Client: My target is the DUF2642 domain-containing protein from Paenibacillus.

Target sequence: MSCKTQESLHDRAQRLLNQEALIVLGDDRELEGVILFMSSSCLVLRVCSDEVHLRVKIPFCKIREIFPGGGE

Starting antibody Fv: VH: DVQLVESGGGLVQPGGSRKLSCAASGFTFSDYYFHWVRQAPEKGLEWVAYINDDGSKKYYADTVKGRFTISRDNPKNTLFLQMTSLRSEDTAMYYCARSVSSKSGKFQIIYVWGAGTTVTVSS VL: DIQLTQSPASLAVSLGQRVTISCRASESVKYKNTNNLQWYQQKPGQPPKLLIYAADYVLSGVPARFSGSGSGTDFSLNIHPVEEDDIAMYFCQQNKKFPWTFGGGTKLEIK

Predicted starting complex, target first:
Amino acid sequence: MSCKTQESLHDRAQRLLNQEALIVLGDDRELEGVILFMSSSCLVLRVCSDEVHLRVKIPFCKIREIFPGGGE
Amino acid sequence: DVQLVESGGGLVQPGGSRKLSCAASGFTFSDYYFHWVRQAPEKGLEWVAYINDDGSKKYYADTVKGRFTISRDNPKNTLFLQMTSLRSEDTAMYYCARSVSSKSGKFQIIYVWGAGTTVTVSS
Amino acid sequence: DIQLTQSPASLAVSLGQRVTISCRASESVKYKNTNNLQWYQQKPGQPPKLLIYAADYVLSGVPARFSGSGSGTDFSLNIHPVEEDDIAMYFCQQNKKFPWTFGGGTKLEIK
Repeated sequence: MSCKTQESLHDRAQRLLNQEALIVLGDDRELEGVILFMSSSCLVLRVCSDEVHLRVKIPFCKIREIFPGGGE
Repeated sequence: DVQLVESGGGLVQPGGSRKLSCAASGFTFSDYYFHWVRQAPEKGLEWVAYINDDGSKKYYADTVKGRFTISRDNPKNTLFLQMTSLRSEDTAMYYCARSVSSKSGKFQIIYVWGAGTTVTVSS
Repeated sequence: DIQLTQSPASLAVSLGQRVTISCRASESVKYKNTNNLQWYQQKPGQPPKLLIYAADYVLSGVPARFSGSGSGTDFSLNIHPVEEDDIAMYFCQQNKKFPWTFGGGTKLEIK
């Protein structure tokens, strides 16, 4: 089963390397964290959950939207 | 599936009061932050008020500060706007709006809008 | 408060043409690496709908003919080619700091 990547999502992730991002998955689940690393097919997000920092590998094809942090 | 439905609008005299409600469905209400945004006839959009997930933080536009109160009832999935000392310039369509962020103040982008409810302040 | 000035206030164009709508902020809306500026579309009789966030991030499901650009104080929404479905009001909005503010809006019509 192939996993096709939207080019715009890859570009967004590249612009947000080492920054806070909100990742909305195709099933509407949300993951908030810092984008640590990316490849052509996935990104790695550091997620804080109850004092635990987890590294989550997320294929781009499972991502619906990537939002940057902002505002004061 | 995600839906916001405003109610409680109508005609009110200057100096009067009105409480708007926004019923939410299709998502976990208590995880999200909310806004009220209004639009006067033939005018632009004006942000009115903000409330965070537990109601501990609230902000208001200067035009309504001291007269309007935003609140929420998380068990009932309902957002409110209590309006008092109403003026003719408060006449507008009032929209309930939800952010994209489910757990953080860092991602406050207005994303989901209700259909609105109209408040008309007239003698 | 951050004032947003949109131009033009209205315009009418032929199908297939390019439209550029300008939004200028009275002070920078950039915080860290993010331009805190959105574009909303409001079709007649409907609530606003988010099109573009953070200046140039086009929301999934929005047609590719929409794009955003700009940084700091000067921003643009571009529509090319314009289609009949694009008849609407367009608003820029900043979320850098409270109170959040909207531009005055731009009415797009097809002639």

Consultant: All structures and binding effects here are predicted by computation, not measured.

Client: Numbering sequentially along each chain, is VL Leu59 to Arg a help, a hindrance or neither?

Consultant: A predicted help, so it enters the working design. The leucine lies against target Glu65 and Phe67, while the arginine only grazes Glu65. VH Tyr111 now meets Phe67 and VL Lys96 rests against target Glu72, though VL Ser60 loses some hydrogen bonds. Positive charge may suit the nearby glutamate, but no salt bridge appears.

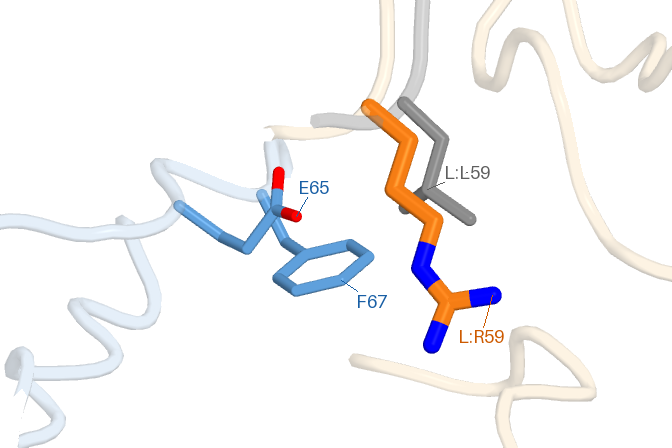
VL Leu59 to Arg near target Glu65 and Phe67, with the old side chain gray, the new one orange and target residues blue. In every panel, a dashed line is a polar contact in that particular model; the description keeps to bonds found in a majority of the models.

Client: Is the VL Asn36 to Leu variant a poorer binder than the working design?

Consultant: Yes, a far poorer one in the prediction, and it is dropped. The asparagine touches target Gly70 and hydrogen-bonds to the Gly71 backbone. With leucine, no reliable bound arrangement emerges. This glycine-rich loop offers mostly backbone, so it probably needs a polar partner.

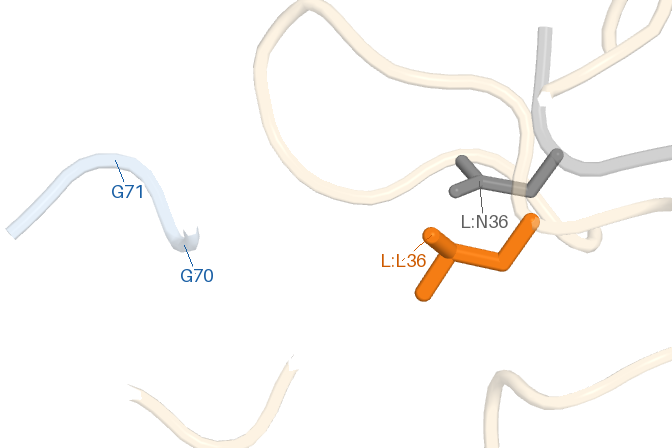
VL Asn36 to Leu beside target Gly70 and Gly71.

Client: Tell me whether VL Asp56 to Gln with VL Val58 to Phe leaves binding better or worse.

Consultant: Much worse, as modelled, so neither stays. Both face a target helix, where VL Asp56 forms a salt bridge with Arg15 and the VL Val58 backbone hydrogen-bonds to Arg12. The variant cannot be placed on the target with confidence. Lost charge or added bulk could be responsible.

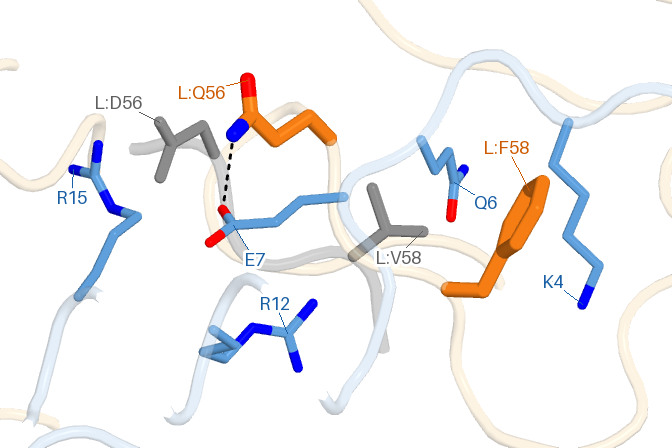
VL Asp56 to Gln and Val58 to Phe, with target Lys4, Gln6, Glu7, Arg12 and Arg15.

Client: Does VH Ser101 to Lys with VH Ile109 to Ser reduce the hold on the target?

Consultant: Yes, the predicted hold is greatly reduced, and both are discarded. In CDR-H3, Ser101 hydrogen-bonds to target Glu30 and Ile109 leans on target Phe67. Afterwards there is no dependable model of the complex, so I cannot divide the blame. A lysine near a glutamate evidently guarantees nothing.

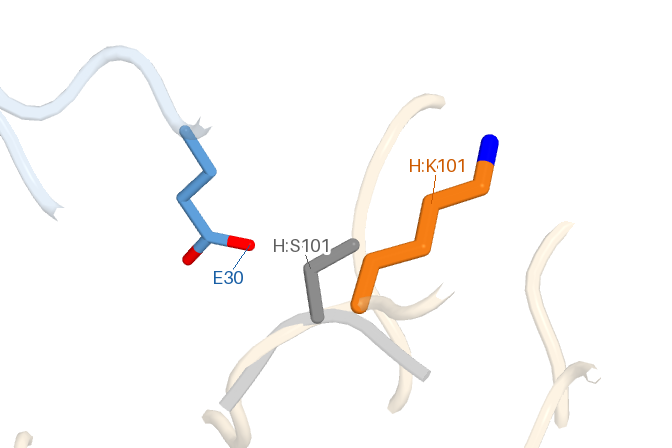
VH Ser101 to Lys beside target Glu30.

Client: What is the expected effect of VH Gln108 to Asn?

Consultant: It is expected to enhance binding, and joins the working design. Neither side chain keeps in touch with the target, and VH Ser101 even loses a hydrogen bond to target Glu30. The contacts do not explain the gain; perhaps the shorter residue suits the shape of CDR-H3.

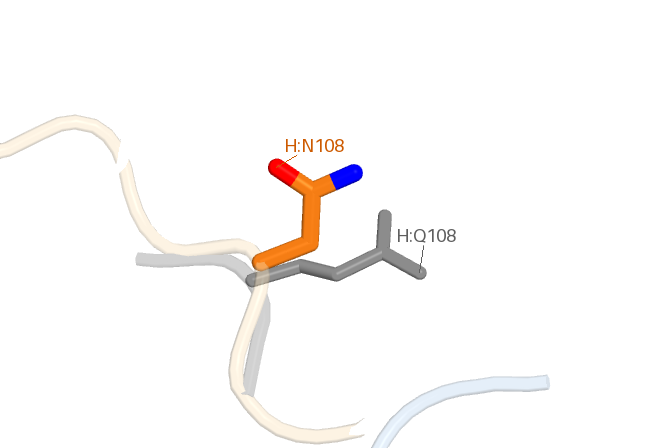
VH Gln108 to Asn, with no target residue close enough to draw.

Client: Could VH Ser102 to Phe cost the binder some grip?

Consultant: Yes, the predicted grip loosens, so serine stays. In the working design this CDR-H3 serine has no lasting contact with the target, and the phenylalanine finds none either. The loop may accommodate a bulky ring poorly, but the contacts leave the cause open.

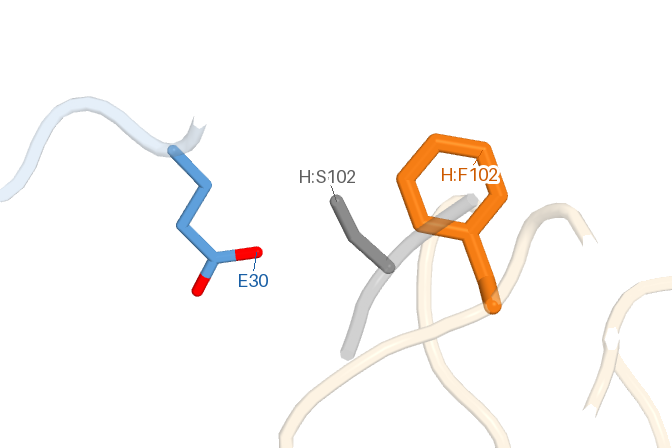
VH Ser102 to Phe near target Glu30.

Client: What is your verdict on VL Tyr53 to Ser?

Consultant: A large predicted hindrance, and it is rejected. This framework tyrosine hydrogen-bonds to target Arg12, Glu65 and the Ile66 backbone, while lying along the strand from Glu65 to Pro68. Serine retains only contact with Phe67, presumably lacking both reach and surface. A new salt bridge from VL Arg59 to target Glu65 does not compensate.

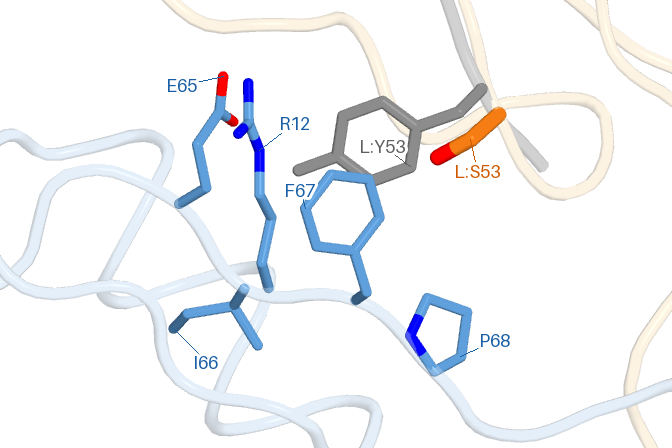
VL Tyr53 to Ser, with target Arg12, Glu65, Ile66, Phe67 and Pro68.

Client: Does combining VH Val100 to Phe with VH Ser104 to Tyr make a poorer binder?

Consultant: Yes, poorer by prediction, so both are set aside. The valine sits against target Leu22 and Phe67, and phenylalanine extends that to Val24 and Glu30. Tyrosine trades the serine's hydrogen bond with target Glu32 for one to the Cys48 backbone, while VL Tyr53 loses its packing against target Glu65. The larger rings may disturb the fit despite touching more, though either could be responsible.

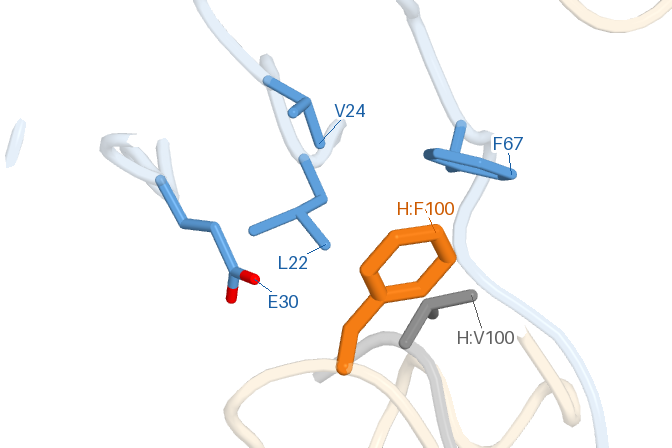
VH Val100 to Phe among target Leu22, Val24, Glu30 and Phe67.

Client: Is binding better or worse with VL Ala54 to Thr?

Consultant: Worse, as computed, so alanine remains. Both residues touch target Pro68, but elsewhere VL Lys96 stops resting against target Glu72. I suspect the space beside the proline is too tight for a branched side chain.

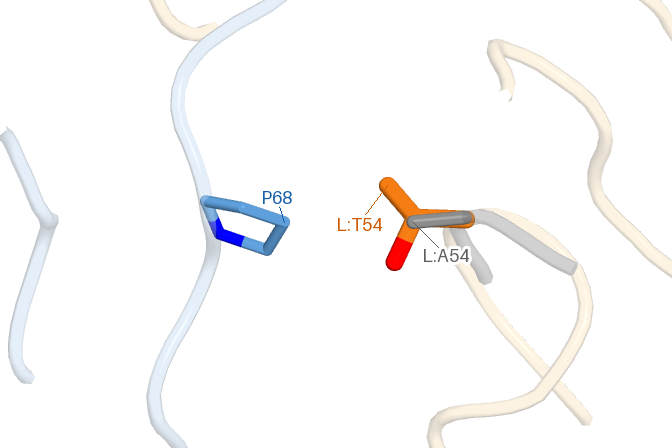
VL Ala54 to Thr against target Pro68.

Client: Does VL Asn33 to Asp weaken the hold?

Consultant: No, the predicted hold is about the same, and the working design stands. This CDR-L1 asparagine only brushes target Gln19, and aspartate makes no persistent contact. There seems to be little to lose at this edge, and no partner for the added charge.

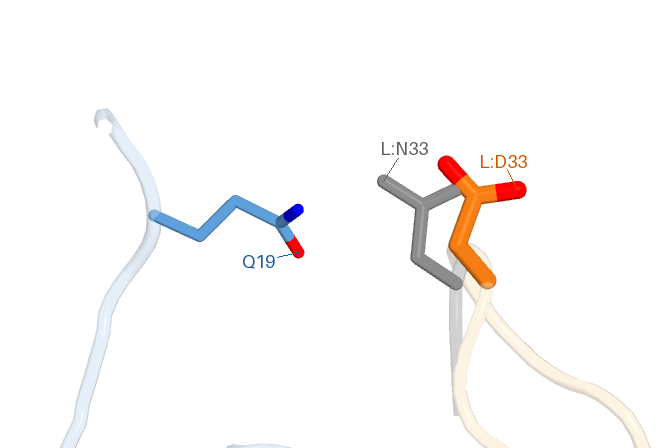
VL Asn33 to Asp near target Gln19.

Client: What should I expect from VL Tyr53 to His?

Consultant: It is expected to diminish binding, though less than serine does, and tyrosine stays. Histidine preserves the hydrogen bond to the target's Ile66 backbone and the contact with Phe67, but loses the bonds to Arg12 and Glu65. A smaller polar ring appears to do only part of the job.

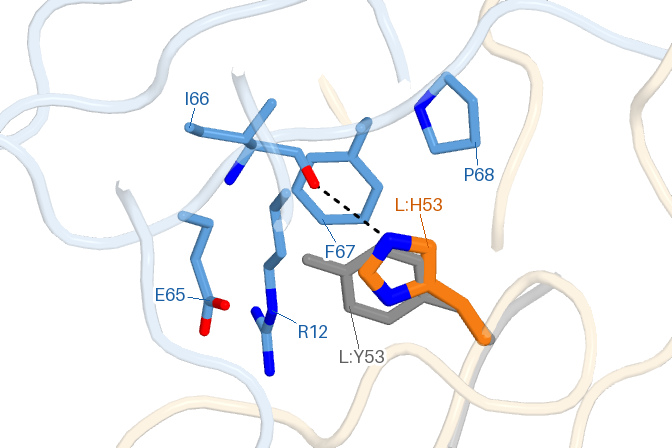
VL Tyr53 to His, with target Arg12, Glu65, Ile66, Phe67 and Pro68.

Client: Could VH Tyr32 to Arg with VH Ile109 to Thr loosen the grip?

Consultant: No, the predicted grip tightens greatly, and both enter the working design. The CDR-H1 tyrosine hydrogen-bonds to target Glu30, whereas arginine forms salt bridges with Asp28 and Glu30 and bonds to the Asp28 backbone. Threonine keeps the isoleucine's contact with target Phe67. In addition, VH Arg98 pairs with target Asp28, VH Val100 reaches target Val24, and VH Ser102 hydrogen-bonds to target Glu32. Matching the acidic patch with positive charge is a plausible explanation, but neither substitution is tested alone.

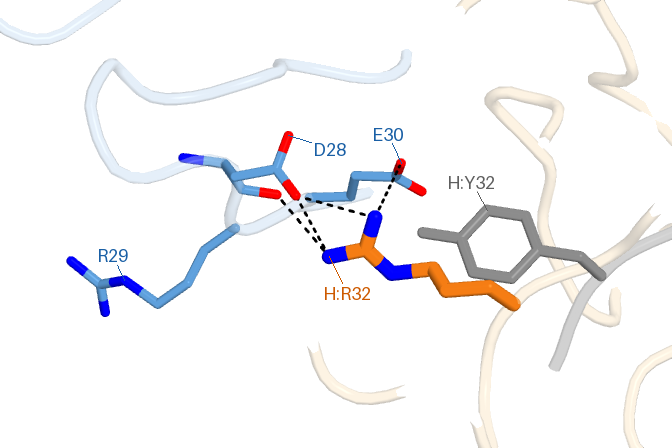
VH Tyr32 to Arg beside target Asp28, Arg29 and Glu30.

Client: Is VH Ser102 to Phe with VH Phe107 to Ile a help or a hindrance?

Consultant: A predicted hindrance, so neither is kept. VH Phe107 covers target Glu20 to Leu22, Glu32, and Phe67 to Gly69. The new VH Phe102 takes over much of that surface, giving up the serine's bond to Glu32, and the isoleucine is left without a stable contact. VH Lys106 also loses its backbone bond to target Gly70. The loop seems to rearrange at a cost.

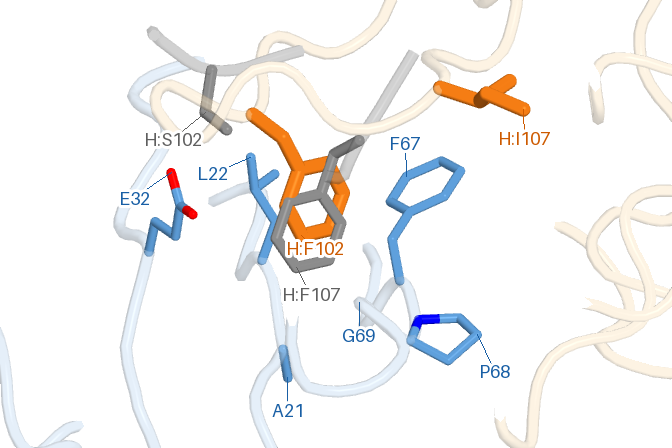
VH Ser102 to Phe and Phe107 to Ile, with the old binder overlaid on the new pose, near target Ala21, Leu22, Glu32, Phe67, Pro68 and Gly69.

Client: Is the variant with VH Phe107 to Ile and VL Thr34 to Val a poorer binder?

Consultant: No, it is predicted to be roughly equivalent, and the working design is unchanged. Isoleucine now holds target Leu22 and Phe67 to Gly69, though not the ring's other partners. Valine keeps the threonine's contact with target Pro68 but loses Gly70 and the hydrogen bond to the Gly69 backbone. VH Lys103 gains a backbone bond to target Glu32 as VH Ser102 loses its own bond there. Covering the central hydrophobic patch may be enough, although the substitutions could offset each other.

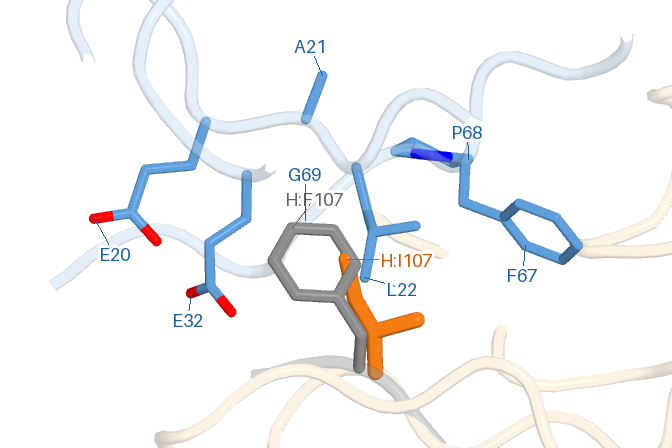
VH Phe107 to Ile, with target Glu20, Ala21, Leu22, Glu32, Phe67, Pro68 and Gly69.

Client: Does VL Tyr53 to Leu leave binding better or worse?

Consultant: Far worse in the prediction, so tyrosine is retained. Leucine touches target Phe67 and Pro68 but makes none of the tyrosine's hydrogen bonds, and VH Tyr111 loses its bond to target Glu65. Alongside serine and histidine, this suggests the site needs a ring and polar reach together.

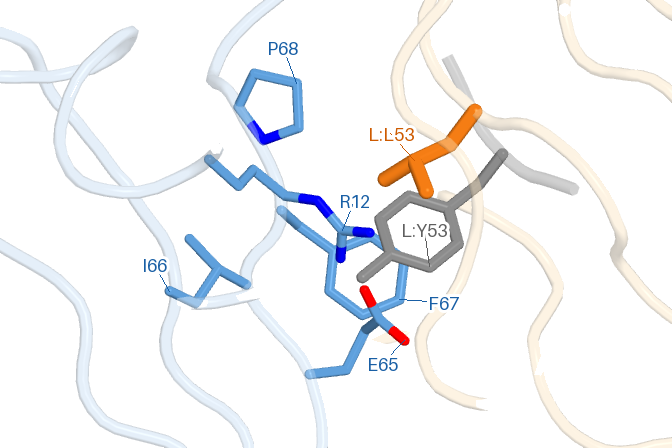
VL Tyr53 to Leu, with target Arg12, Glu65, Ile66, Phe67 and Pro68.

Client: Does VL Val58 to Leu reduce the hold?

Consultant: No, the modelled hold is essentially unaffected, and valine stays. Both residues hydrogen-bond to target Arg12 through their backbone, which probably explains why a modest side-chain change matters little.

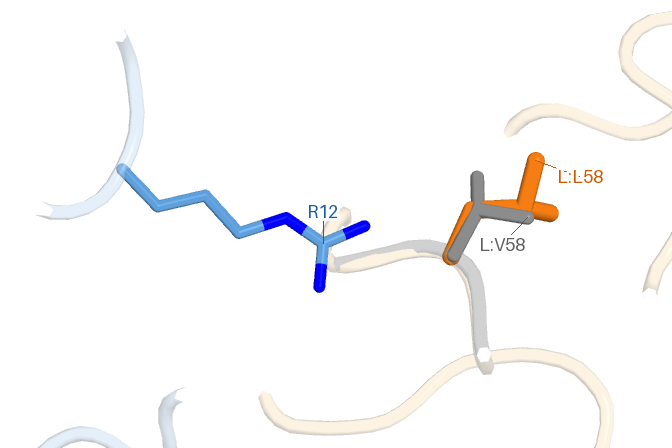
VL Val58 to Leu beside target Arg12.

Client: Which design is best overall?

Consultant: The one carrying VL Leu59 to Arg, VH Gln108 to Asn, VH Tyr32 to Arg and VH Ile109 to Thr. It is predicted to bind far better than the start, with a confidently modelled interface.

Final sequence: VH: DVQLVESGGGLVQPGGSRKLSCAASGFTFSDRYFHWVRQAPEKGLEWVAYINDDGSKKYYADTVKGRFTISRDNPKNTLFLQMTSLRSEDTAMYYCARSVSSKSGKFNTIYVWGAGTTVTVSS VL: DIQLTQSPASLAVSLGQRVTISCRASESVKYKNTNNLQWYQQKPGQPPKLLIYAADYVRSGVPARFSGSGSGTDFSLNIHPVEEDDIAMYFCQQNKKFPWTFGGGTKLEIK

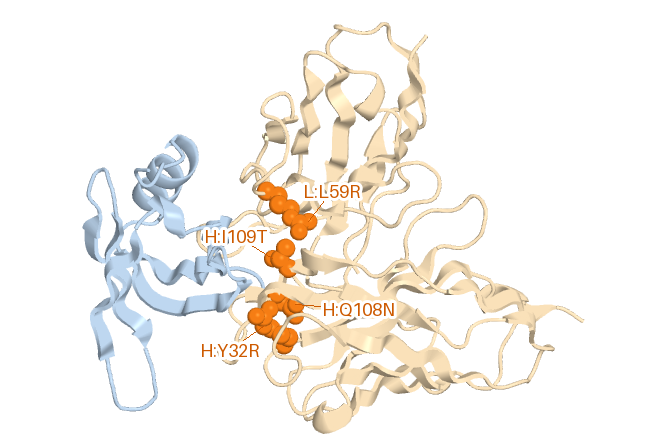
The final complex, with the target pale blue, the binder pale orange and side chains that differ from the start as orange spheres.

Client: What does this target want from a binder?

Consultant: The predictions favor hydrophobic cover over target Leu22, Phe67 and Pro68, supplied by VH Val100, VH Phe107 and a small VL Ala54. Isoleucine can serve at VH position 107, at least alongside VL Val34. They favor tyrosine at VL position 53, combining packing with hydrogen bonds to target Arg12, Glu65 and Ile66, and a polar VL Asn36 for the backbone of the target's glycine-rich loop.

Around that core, the best design matches charges: VH Arg32 and Arg98 face the target's acidic Asp28 and Glu30 patch, and VL Asp56 faces target Arg15. Arginine at VL position 59 and asparagine at VH position 108 are also favored, for less clear reasons.

The predictions argue against replacing VL Tyr53, putting leucine at VL position 36, enlarging VL Ala54, or adding bulky rings at VH position 102 or at 100 and 104 together.